A nanobody against the 8-oxo-dGTP pyrophosphatase MutT

A tryptophan on a helix is the landmark of this site on MutT, a NUDIX-family enzyme from Micromonosporaceae. Around it lie both hydrophobic and acidic side chains. All structures and outcomes below come from computation, and no binding has been measured.

Target, possibly one domain of the protein: MFAPPTVTEETRHLTASVVVIDPHAVRVLLVHHNATGRLMFPGGHVDPNEAPHEAALRELREETGLTADLYPSGPVVVLPGMRVLPVPWLVAEIPAPAKPDRGPGRPAEPAHSHLDALYLATGDSRRVPVALESEVATAQWVRLLDLDTLPVRAEVPELAWAAFDAVTVGAGVAR

Starting nanobody: QVQLQESGGGLVQAGGSLRLSCAASGNISSFPDMGWYRQAPGKEREFVAAILRGDRLEYADSVKGRFTISRDNAKNTVYLQMNSLKPEDTAVYYCASLSSGYWGQGTQVTVSS

Structure prediction before any mutation:
């Protein structure tokens, strides 16, 4: 056998995040994580026995103090005998870098990835976000027009504008 | 694929006017949210004006009352009317399709004092 080792347990972590758009103010809700130094969408790991959409909404509350209404992303179906859960707008695999050995008590950790379920939601930017998890992490409504001038994660401008388009086209399409 | 072509730039004296045009190829749905940005030598690109779906207009504070953005859907064209031009308006002006991330090549505007 010369094939590289297969992926073992815990090299892929299930995460969930949410793009919260205020379509009337043309703003998106972002959080600042000190470790990255960049603005990004709220989100985090999915807890045991938690559905991904529940994790996305929980992380939204924990990181910003706000709630939001999930926007439908997939087909609307009613199926007998089952509870249909909200469909992610996008699912992506995101690399998480290995941590080097940082001395005693801080051993090296292997590289892994996040299987991220990204949800789409609407919210009201008049509500002021407050980070509940950490005072060093900030949360803020950012104008979509300013995204190309701020230190955001690389995917944020494209995804925020796509989310705005999805929420406004789906809501505003003439009948 | 959308292609954006700016035109109408040039040299103008302070206090003068110019109208920039941005012609878009492709269908009208690639045109719902359009904006103008500018970049002066040695400076970062900055927002100037946008026309969003529903004809919502947004302007940078530095140009409010002097610049007007508009569009002609039949021609797939967005305009920037620039009045009362100042030397600090000198820059390359870029048209952008905001929701799709396409940018034009830019048109030079030079305002002489």
């Amino acid at each position: 056998m010369f094939a590289p080792p297969t992926v073992t347990e815990e090299t892929r972590h299930l995460t969930a995040s949410v793009v919260v758009i205020d379509p009337h103010a043309v703003r998106v809700l972002l959080v600042h994580h000190n470790a990255t130094g960049r603005l990004m969408f709220p989100g985090g790991h999915v807890d045991p026995n938690e559905a991904p959409h529940e994790a996305a909404l929980r992380e939204l509350r924990e990181e910003t103090g706000l709630t939001a209404d999930l926007y439908p992303s997939g087909p609307v179906v009613v199926l007998p005998g089952m509870r249909v859960l909200p469909v992610p707008w996008l699912v992506a695999e995101i690399p998480a870098p290995a941590k080097p050995d940082r001395g005693p008590g801080r051993p090296a950790e292997p590289a892994h990835s996040h299987l991220d379920a990204l949800y789409l939601a609407t919210g009201d930017s008049r509500r002021v976000p407050v980070a509940l998890e950490s005072e060093v992490a900030t949360a803020q409504w950012v104008r979509l027009l300013d995204l190309d001038t701020l230190p955001v994660r690389a995917e944020v401008p494209e995804l925020a504008w796509a989310a705005f388009d999805a929420v406004t086209v789906g809501a505003g399409v003439a009948r | 694929q959308v292609q954006l072509q700016e035109s109408g730039g040039g040299l103008v004296q302070a206090g003068g006017s110019l109208r920039l045009s941005c012609a878009a190829s492709g269908n009208i749905s690639s045109f719902p949210d359009m904006g103008w940005y500018r970049q002066a030598p040695g400076k970062e690109r900055e927002f100037v004006a946008a026309i969003l779906r529903g004809d919502r207009l947004e302007y940078a504070d530095s140009v409010k009352g002097r610049f007007t953005i508009s569009r002609d859907n039949a021609k797939n064209t967005v305009y920037l009317q620039m009045n009362s031009l100042k030397p600090e308006d000198t820059a390359v002006y870029y048209c952008a399709s905001l929701s799709s991330g396409y940018w034009g090549q830019g048109t030079q505007v030079t305002v002489s004092s």

Numbering runs sequentially along each chain, without an antibody scheme. Replacements are always in the nanobody, and each variant is compared with the parent sequence, the best design so far. Initially, the nanobody's D33 in CDR1 and L98 in CDR3 rest on that tryptophan, W161. Its framework residue F47 packs against the target's L145, whose backbone hydrogen-bonds to framework Y37.

Variant 1. In CDR2, A50 touches the target's L145, while R53 lies against F164 and T168, forming a salt bridge to D165 and a hydrogen bond to T168. In CDR3, L98 meets W161 and S99 grazes it. What do A50L, R53W, L98M and S99V do together? Prediction: The modelled interaction gets weaker, with no reliable pose. Lost charge pairing or added bulk could be responsible.

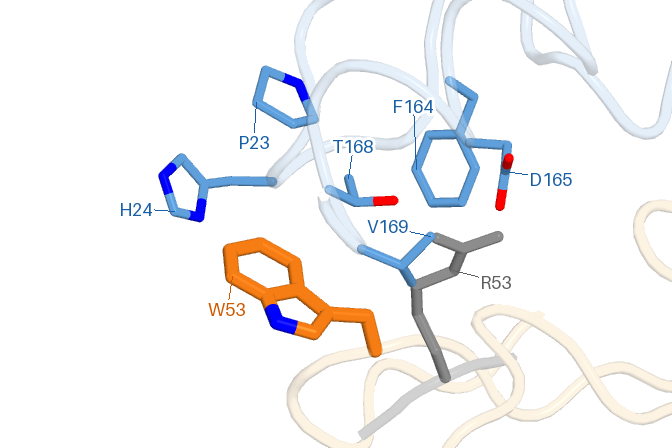
R53W near target P23, H24, F164, D165, T168 and V169, with the old side chain gray, the new one orange and the target blue. Throughout, dashed lines are the polar contacts of just the one model drawn; a bond that most other predictions lack is treated as absent in the text.

Variant 2. D33 rests on the target's W161. How does a hydrophobic replacement, D33L, fare? Prediction: Predicted affinity is about unchanged, and the parent sequence stays. Leucine reaches F164 and D165 as well as W161. However, A50 leaves the target's L145, and R53 loses its packing on F164 and its hydrogen bond to T168. The gains and losses may cancel.

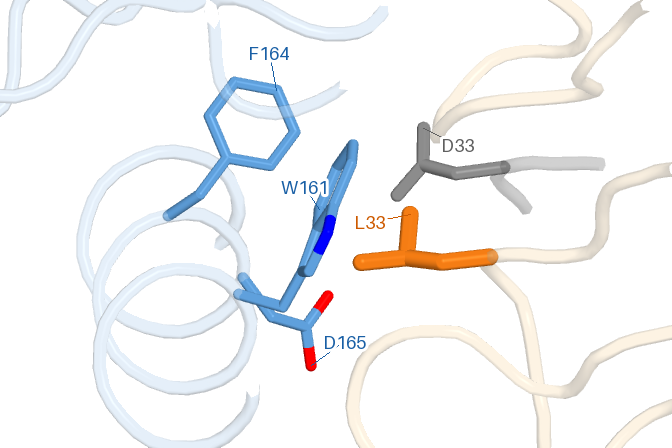
D33L with target W161, F164 and D165.

Variant 3. S99 only brushes the target's W161. What follows from S99T? Prediction: Predicted affinity rises, and this becomes the parent sequence. Threonine packs against the target's D165. Its extra methyl group probably improves the fit while preserving a hydroxyl suited to an acidic neighbor.

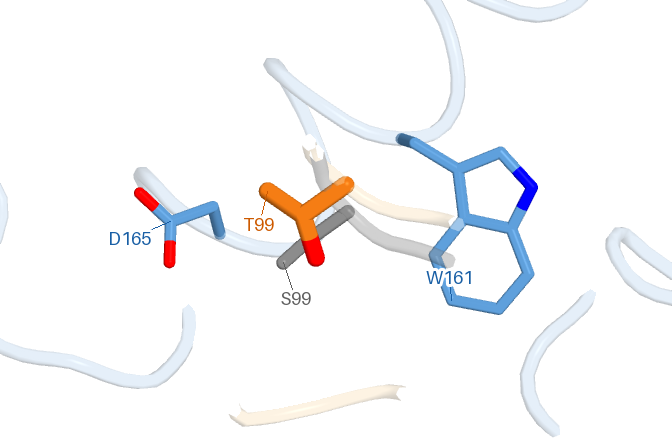
S99T with target W161 and D165.

Variant 4. P32 in CDR1 has no steady partner, and T99 touches the target's D165. In CDR2, L52 now lies against V26 and W161, and R56 hydrogen-bonds to the backbone of H24. What is the effect of P32Y, L52G, R56K and T99V? Prediction: The predicted effect is strongly negative, and the binding geometry is uncertain. Glycine removes a hydrophobic side chain and valine removes a hydroxyl, though neither loss is isolated here.

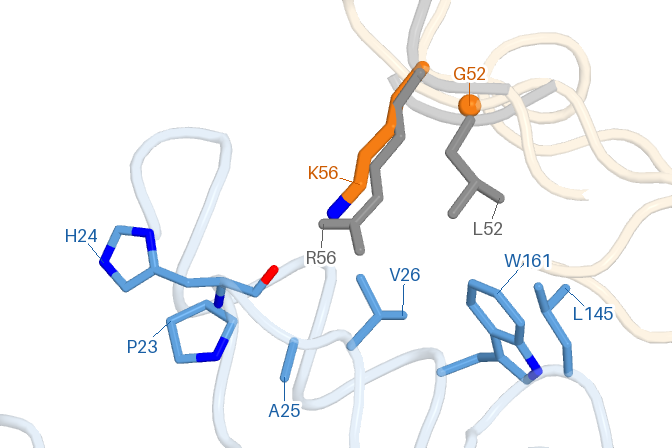
R56K and L52G on the parent's pose, with target P23, H24, A25, V26, L145 and W161.

Variant 5. D33 and L98 contact the target's W161, E58 in CDR2 packs against L145, and P32 has no lasting contact. How does the combination P32G, D33Y, E58V and L98V compare? Prediction: The modelled interaction gets much weaker, without a dependable pose. Tyrosine might crowd the target's tryptophan while the shorter valine at 98 fits it less closely.

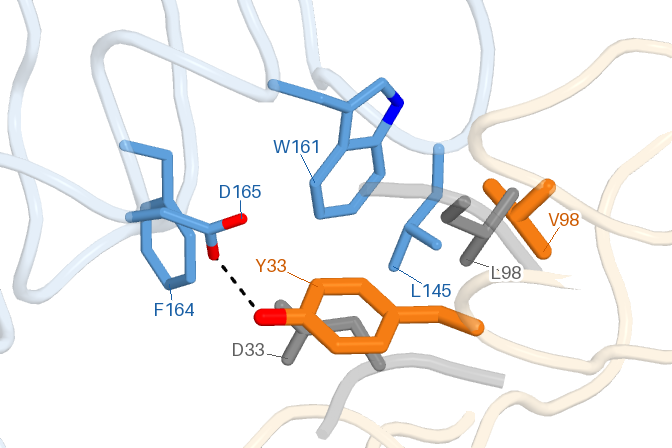
D33Y and L98V with target L145, W161, F164 and D165.

Variant 6. D33, L52 and L98 all meet the target's W161, with L52 also on V26 and T99 on D165. What happens with D33E, L52Q, L98F and T99Y? Prediction: Predicted affinity falls sharply, and no trustworthy complex emerges. Adjacent aromatic rings may be too bulky for CDR3 here, and glutamine puts a polar group against hydrophobic partners.

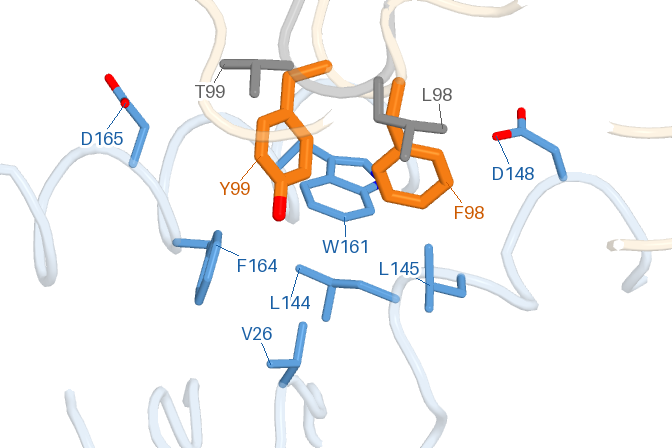
T99Y and L98F on the parent's pose, with target V26, L144, L145, D148, W161, F164 and D165.

Variant 7. A50 and E58 touch the target's L145, L52 spans V26 and W161, and R53 engages F164, D165 and T168. What comes of remodelling CDR2 with A50M, L52D, R53S and E58P? Prediction: The predicted effect is large and negative, leaving the pose unresolved. Aspartate brings charge to a hydrophobic patch, serine cannot keep the salt bridge, and proline restricts the backbone. Any of these could contribute.

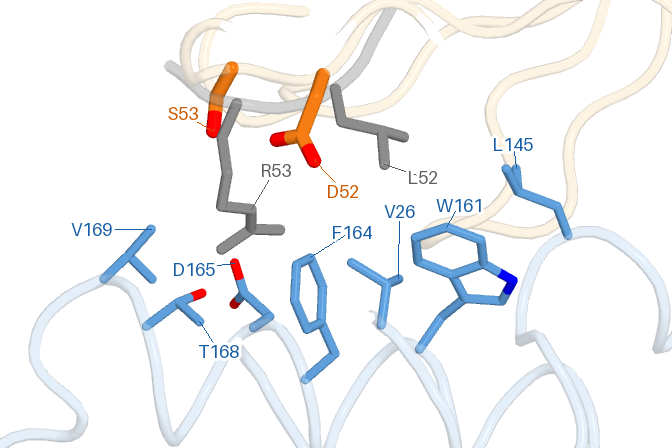
R53S and L52D on the parent's pose, with target V26, L145, W161, F164, D165, T168 and V169.

Variant 8. L52 sits against the target's V26 and W161. What does its isomer do in L52I? Prediction: The modelled interaction gets weaker, and the nanobody cannot be placed reliably. Isoleucine has the same size and similar hydrophobicity but branches closer to the backbone, suggesting that shape matters at this position.

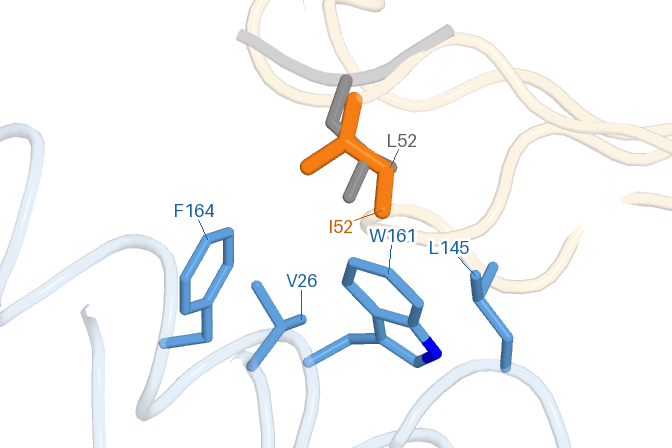
L52I with target V26, L145, W161 and F164.

Variant 9. L52 and L98 share the target's W161, L52 also reaches V26, T99 meets D165, and P32 lacks a partner. How do P32A, L52F, L98V and T99L perform? Prediction: Predicted affinity falls steeply, with no well-defined docking. All the new side chains are nonpolar, so altered shape or the missing threonine hydroxyl is a plausible cause.

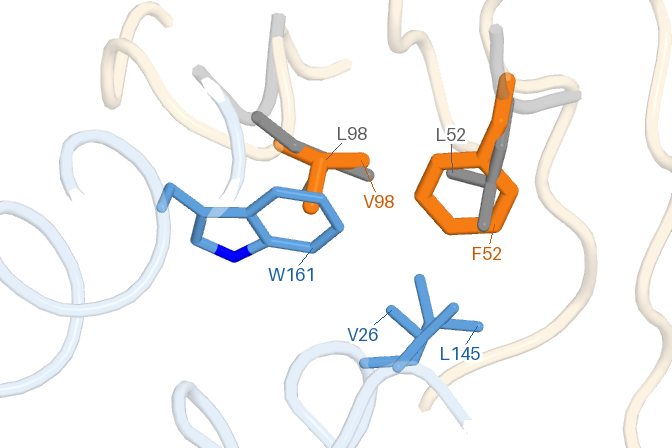
L52F and L98V on the parent's pose, with target V26, L145 and W161.

Variant 10. L98 packs against the target's W161. What does L98H change? Prediction: The predicted effect is strongly negative, and no credible pose results. Histidine can stack with tryptophan, but its flat, polar ring probably cannot reproduce leucine's fit.

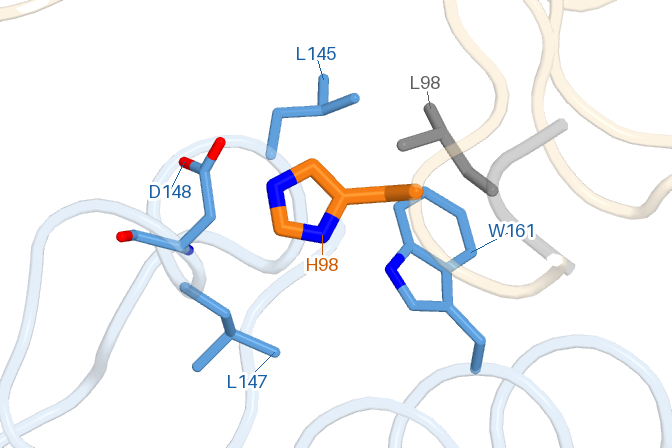
L98H with target L145, L147, D148 and W161.

Variant 11. A50 touches the target's L145, R56 bonds to the H24 backbone, T99 rests on D165, and P32 makes no consistent contact. What results from P32E, A50L, R56I and T99R? Prediction: The modelled interaction gets far weaker, and its arrangement is unclear. Isoleucine has no side-chain hydrogen-bond donor, and the larger residues at 50 and 99 may lack room.

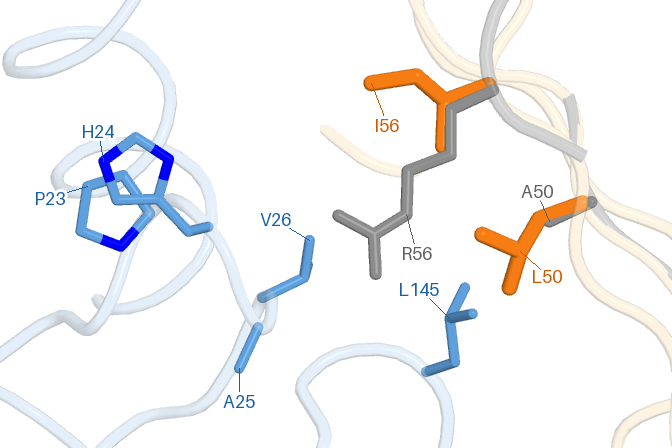
R56I and A50L on the parent's pose, with target P23, H24, A25, V26 and L145.

Variant 12. L52 contacts the target's V26 and W161, R56 the H24 backbone and L98 W161, while P32 has no regular partner. What do P32I, L52F, R56Y and L98Y yield? Prediction: There is a large fall in predicted affinity and no settled pose. Rings in place of both leucines may crowd the target's tryptophan, although the other replacements could also matter.

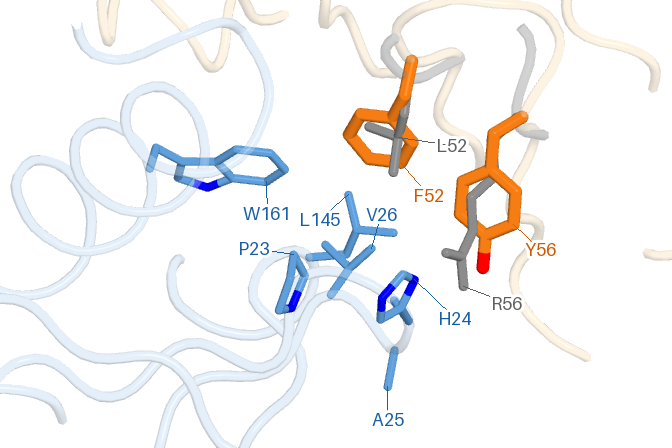
L52F and R56Y on the parent's pose, with target P23, H24, A25, V26, L145 and W161.

Variant 13. D33, L52 and L98 gather at the target's W161, with L52 also beside V26 and T99 against D165. How do D33N, L52E, L98I and T99R fare? Prediction: The predicted effect is heavily negative, with no reliable structure for the complex. Placing glutamate against hydrophobic side chains is one likely cost, but the individual contributions cannot be separated.

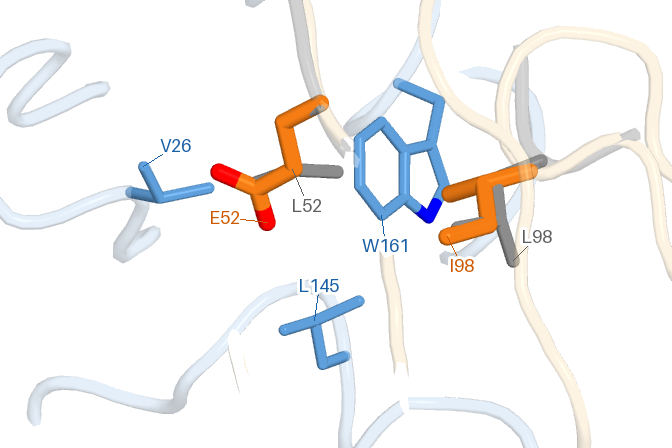
L52E and L98I on the parent's pose, with target V26, L145 and W161.

Variant 14. R53 packs against the target's F164 and D165, pairs its charge with D165 and hydrogen-bonds to T168. What does R53Y do alone? Prediction: Predicted affinity falls substantially, and the pose is uncertain. Tyrosine cannot form the salt bridge, which may matter especially while the nanobody still carries acidic D33 near the target's D165.

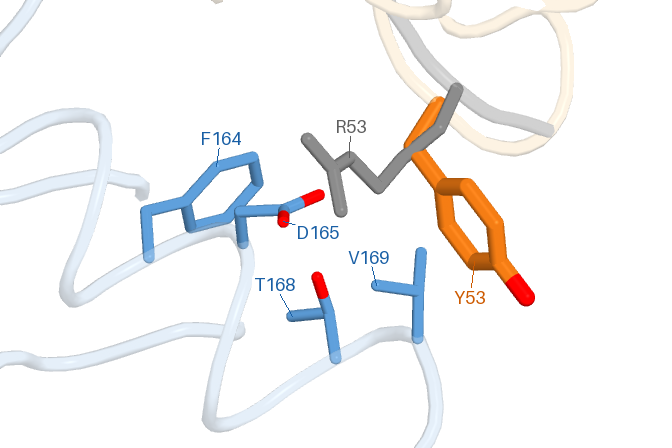
R53Y on the parent's pose, with target F164, D165, T168 and V169.

Variant 15. D33 touches the target's W161, and R53 engages F164, D165 and T168. Neither L57 in CDR2 nor G101 in CDR3 has a steady contact. What happens with D33N, R53Y, L57T and G101R? Prediction: The modelled interaction gets much stronger, and all four replacements enter the parent sequence. N33 packs against the target's W161 and F164 and hydrogen-bonds to D165. Y53 lies on T168 and V169. R101 forms a salt bridge with D148 and packs against P157 and E158, while T57 remains without a partner. The nanobody's P32 also gains contact with V169, and T99 a hydrogen bond to D165. Since R53Y alone has a negative predicted effect, context evidently matters. Neutralizing position 33 may relieve repulsion from D165 and make R53 dispensable, while R101 may supply a new anchor. No single replacement can take the credit.

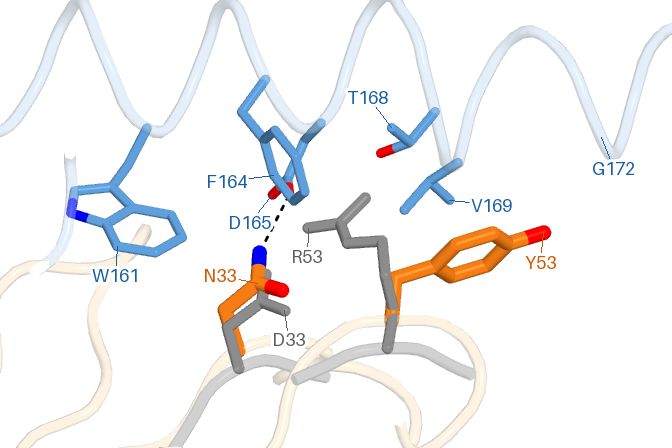
R53Y and D33N with target W161, F164, D165, T168, V169 and G172.

Variant 16. P32 now touches the target's V169, Y53 covers T168 and V169, R56 bonds to the H24 backbone, and L98 meets W161. What follows from P32A, Y53W, R56N and L98I? Prediction: Predicted affinity falls a long way, without a convincing pose. Tryptophan may be too large for the helix surface and asparagine too short to reach the target's backbone, though neither is tested alone.

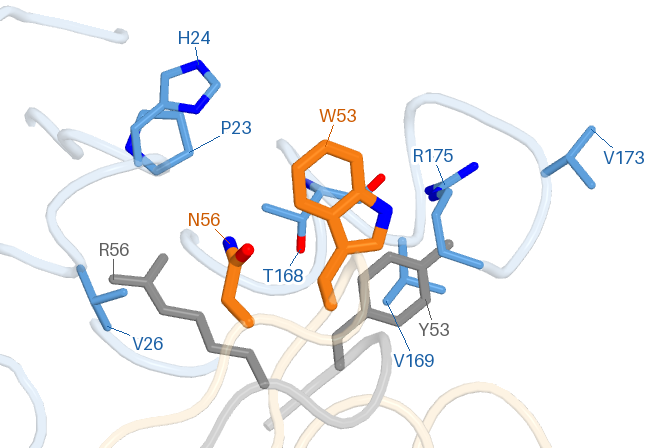
Y53W and R56N with target P23, H24, V26, T168, V169, V173 and R175.

Variant 17. L98 rests on the target's W161. What is the effect of L98I by itself? Prediction: The predicted effect is strongly negative, so the parent sequence stays. Isoleucine still touches W161, and R56 gains a hydrogen bond to the target's P23 backbone. Yet the nanobody loses packing from Y37 to T149, T99 to D165 and R101 to E158. Branching near the backbone may shift CDR3 and its neighbors, and could also contribute to the outcomes of variants 13 and 16.

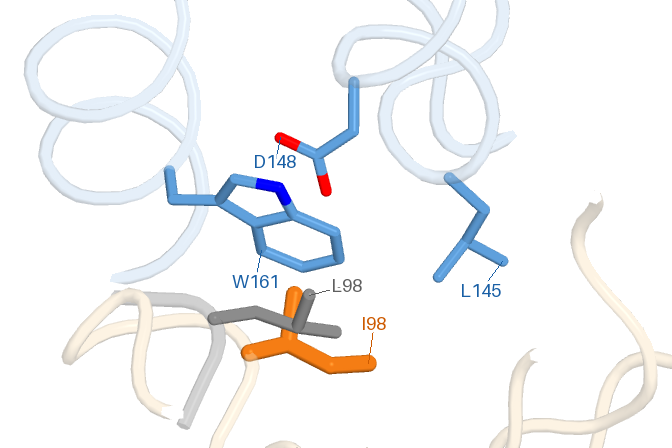
L98I with target L145, D148 and W161.

The best design overall is variant 15, carrying D33N, R53Y, L57T, S99T and G101R. Its predicted affinity is far above that of the starting nanobody, with moderate confidence in the modelled interface.

Final nanobody: QVQLQESGGGLVQAGGSLRLSCAASGNISSFPNMGWYRQAPGKEREFVAAILYGDRTEYADSVKGRFTISRDNAKNTVYLQMNSLKPEDTAVYYCASLTSRYWGQGTQVTVSS

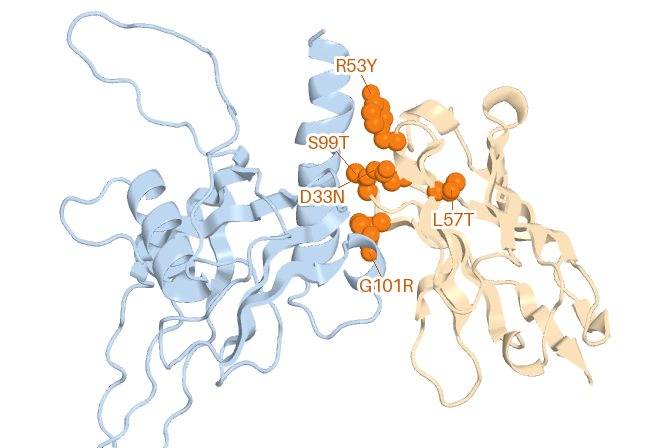
The final complex, with the target pale blue, the nanobody pale orange and the side chains that differ from the start as orange spheres.

Against this target, the predictions favor leucines at nanobody positions 52 and 98, fitted around the target's W161. Even isoleucine lowers predicted affinity at either position, and every variant placing another residue there fares worse. At the target's D165, they favor small, neutral hydrogen-bonding partners: threonine at 99 and, within the combination tested, asparagine at 33. Tyrosine at 53 suits the target's T168 and V169 in that combination, which includes arginine at 101 facing acidic D148. Exchanging R53 for tyrosine without those accompanying changes is disfavored.

The best model also keeps the nanobody's Y37, F47, A50 and E58 around the target's L145, framework R45 and W103 at D148, P32 on V169, and R56 at the H24 backbone. These contacts are reasonable to preserve, though none is tested by a single replacement. Overall, the predictions favor closely fitted leucines bordered by polar partners for the target's aspartates, and argue against reshaping those leucines or changing several established contacts around W161 at once.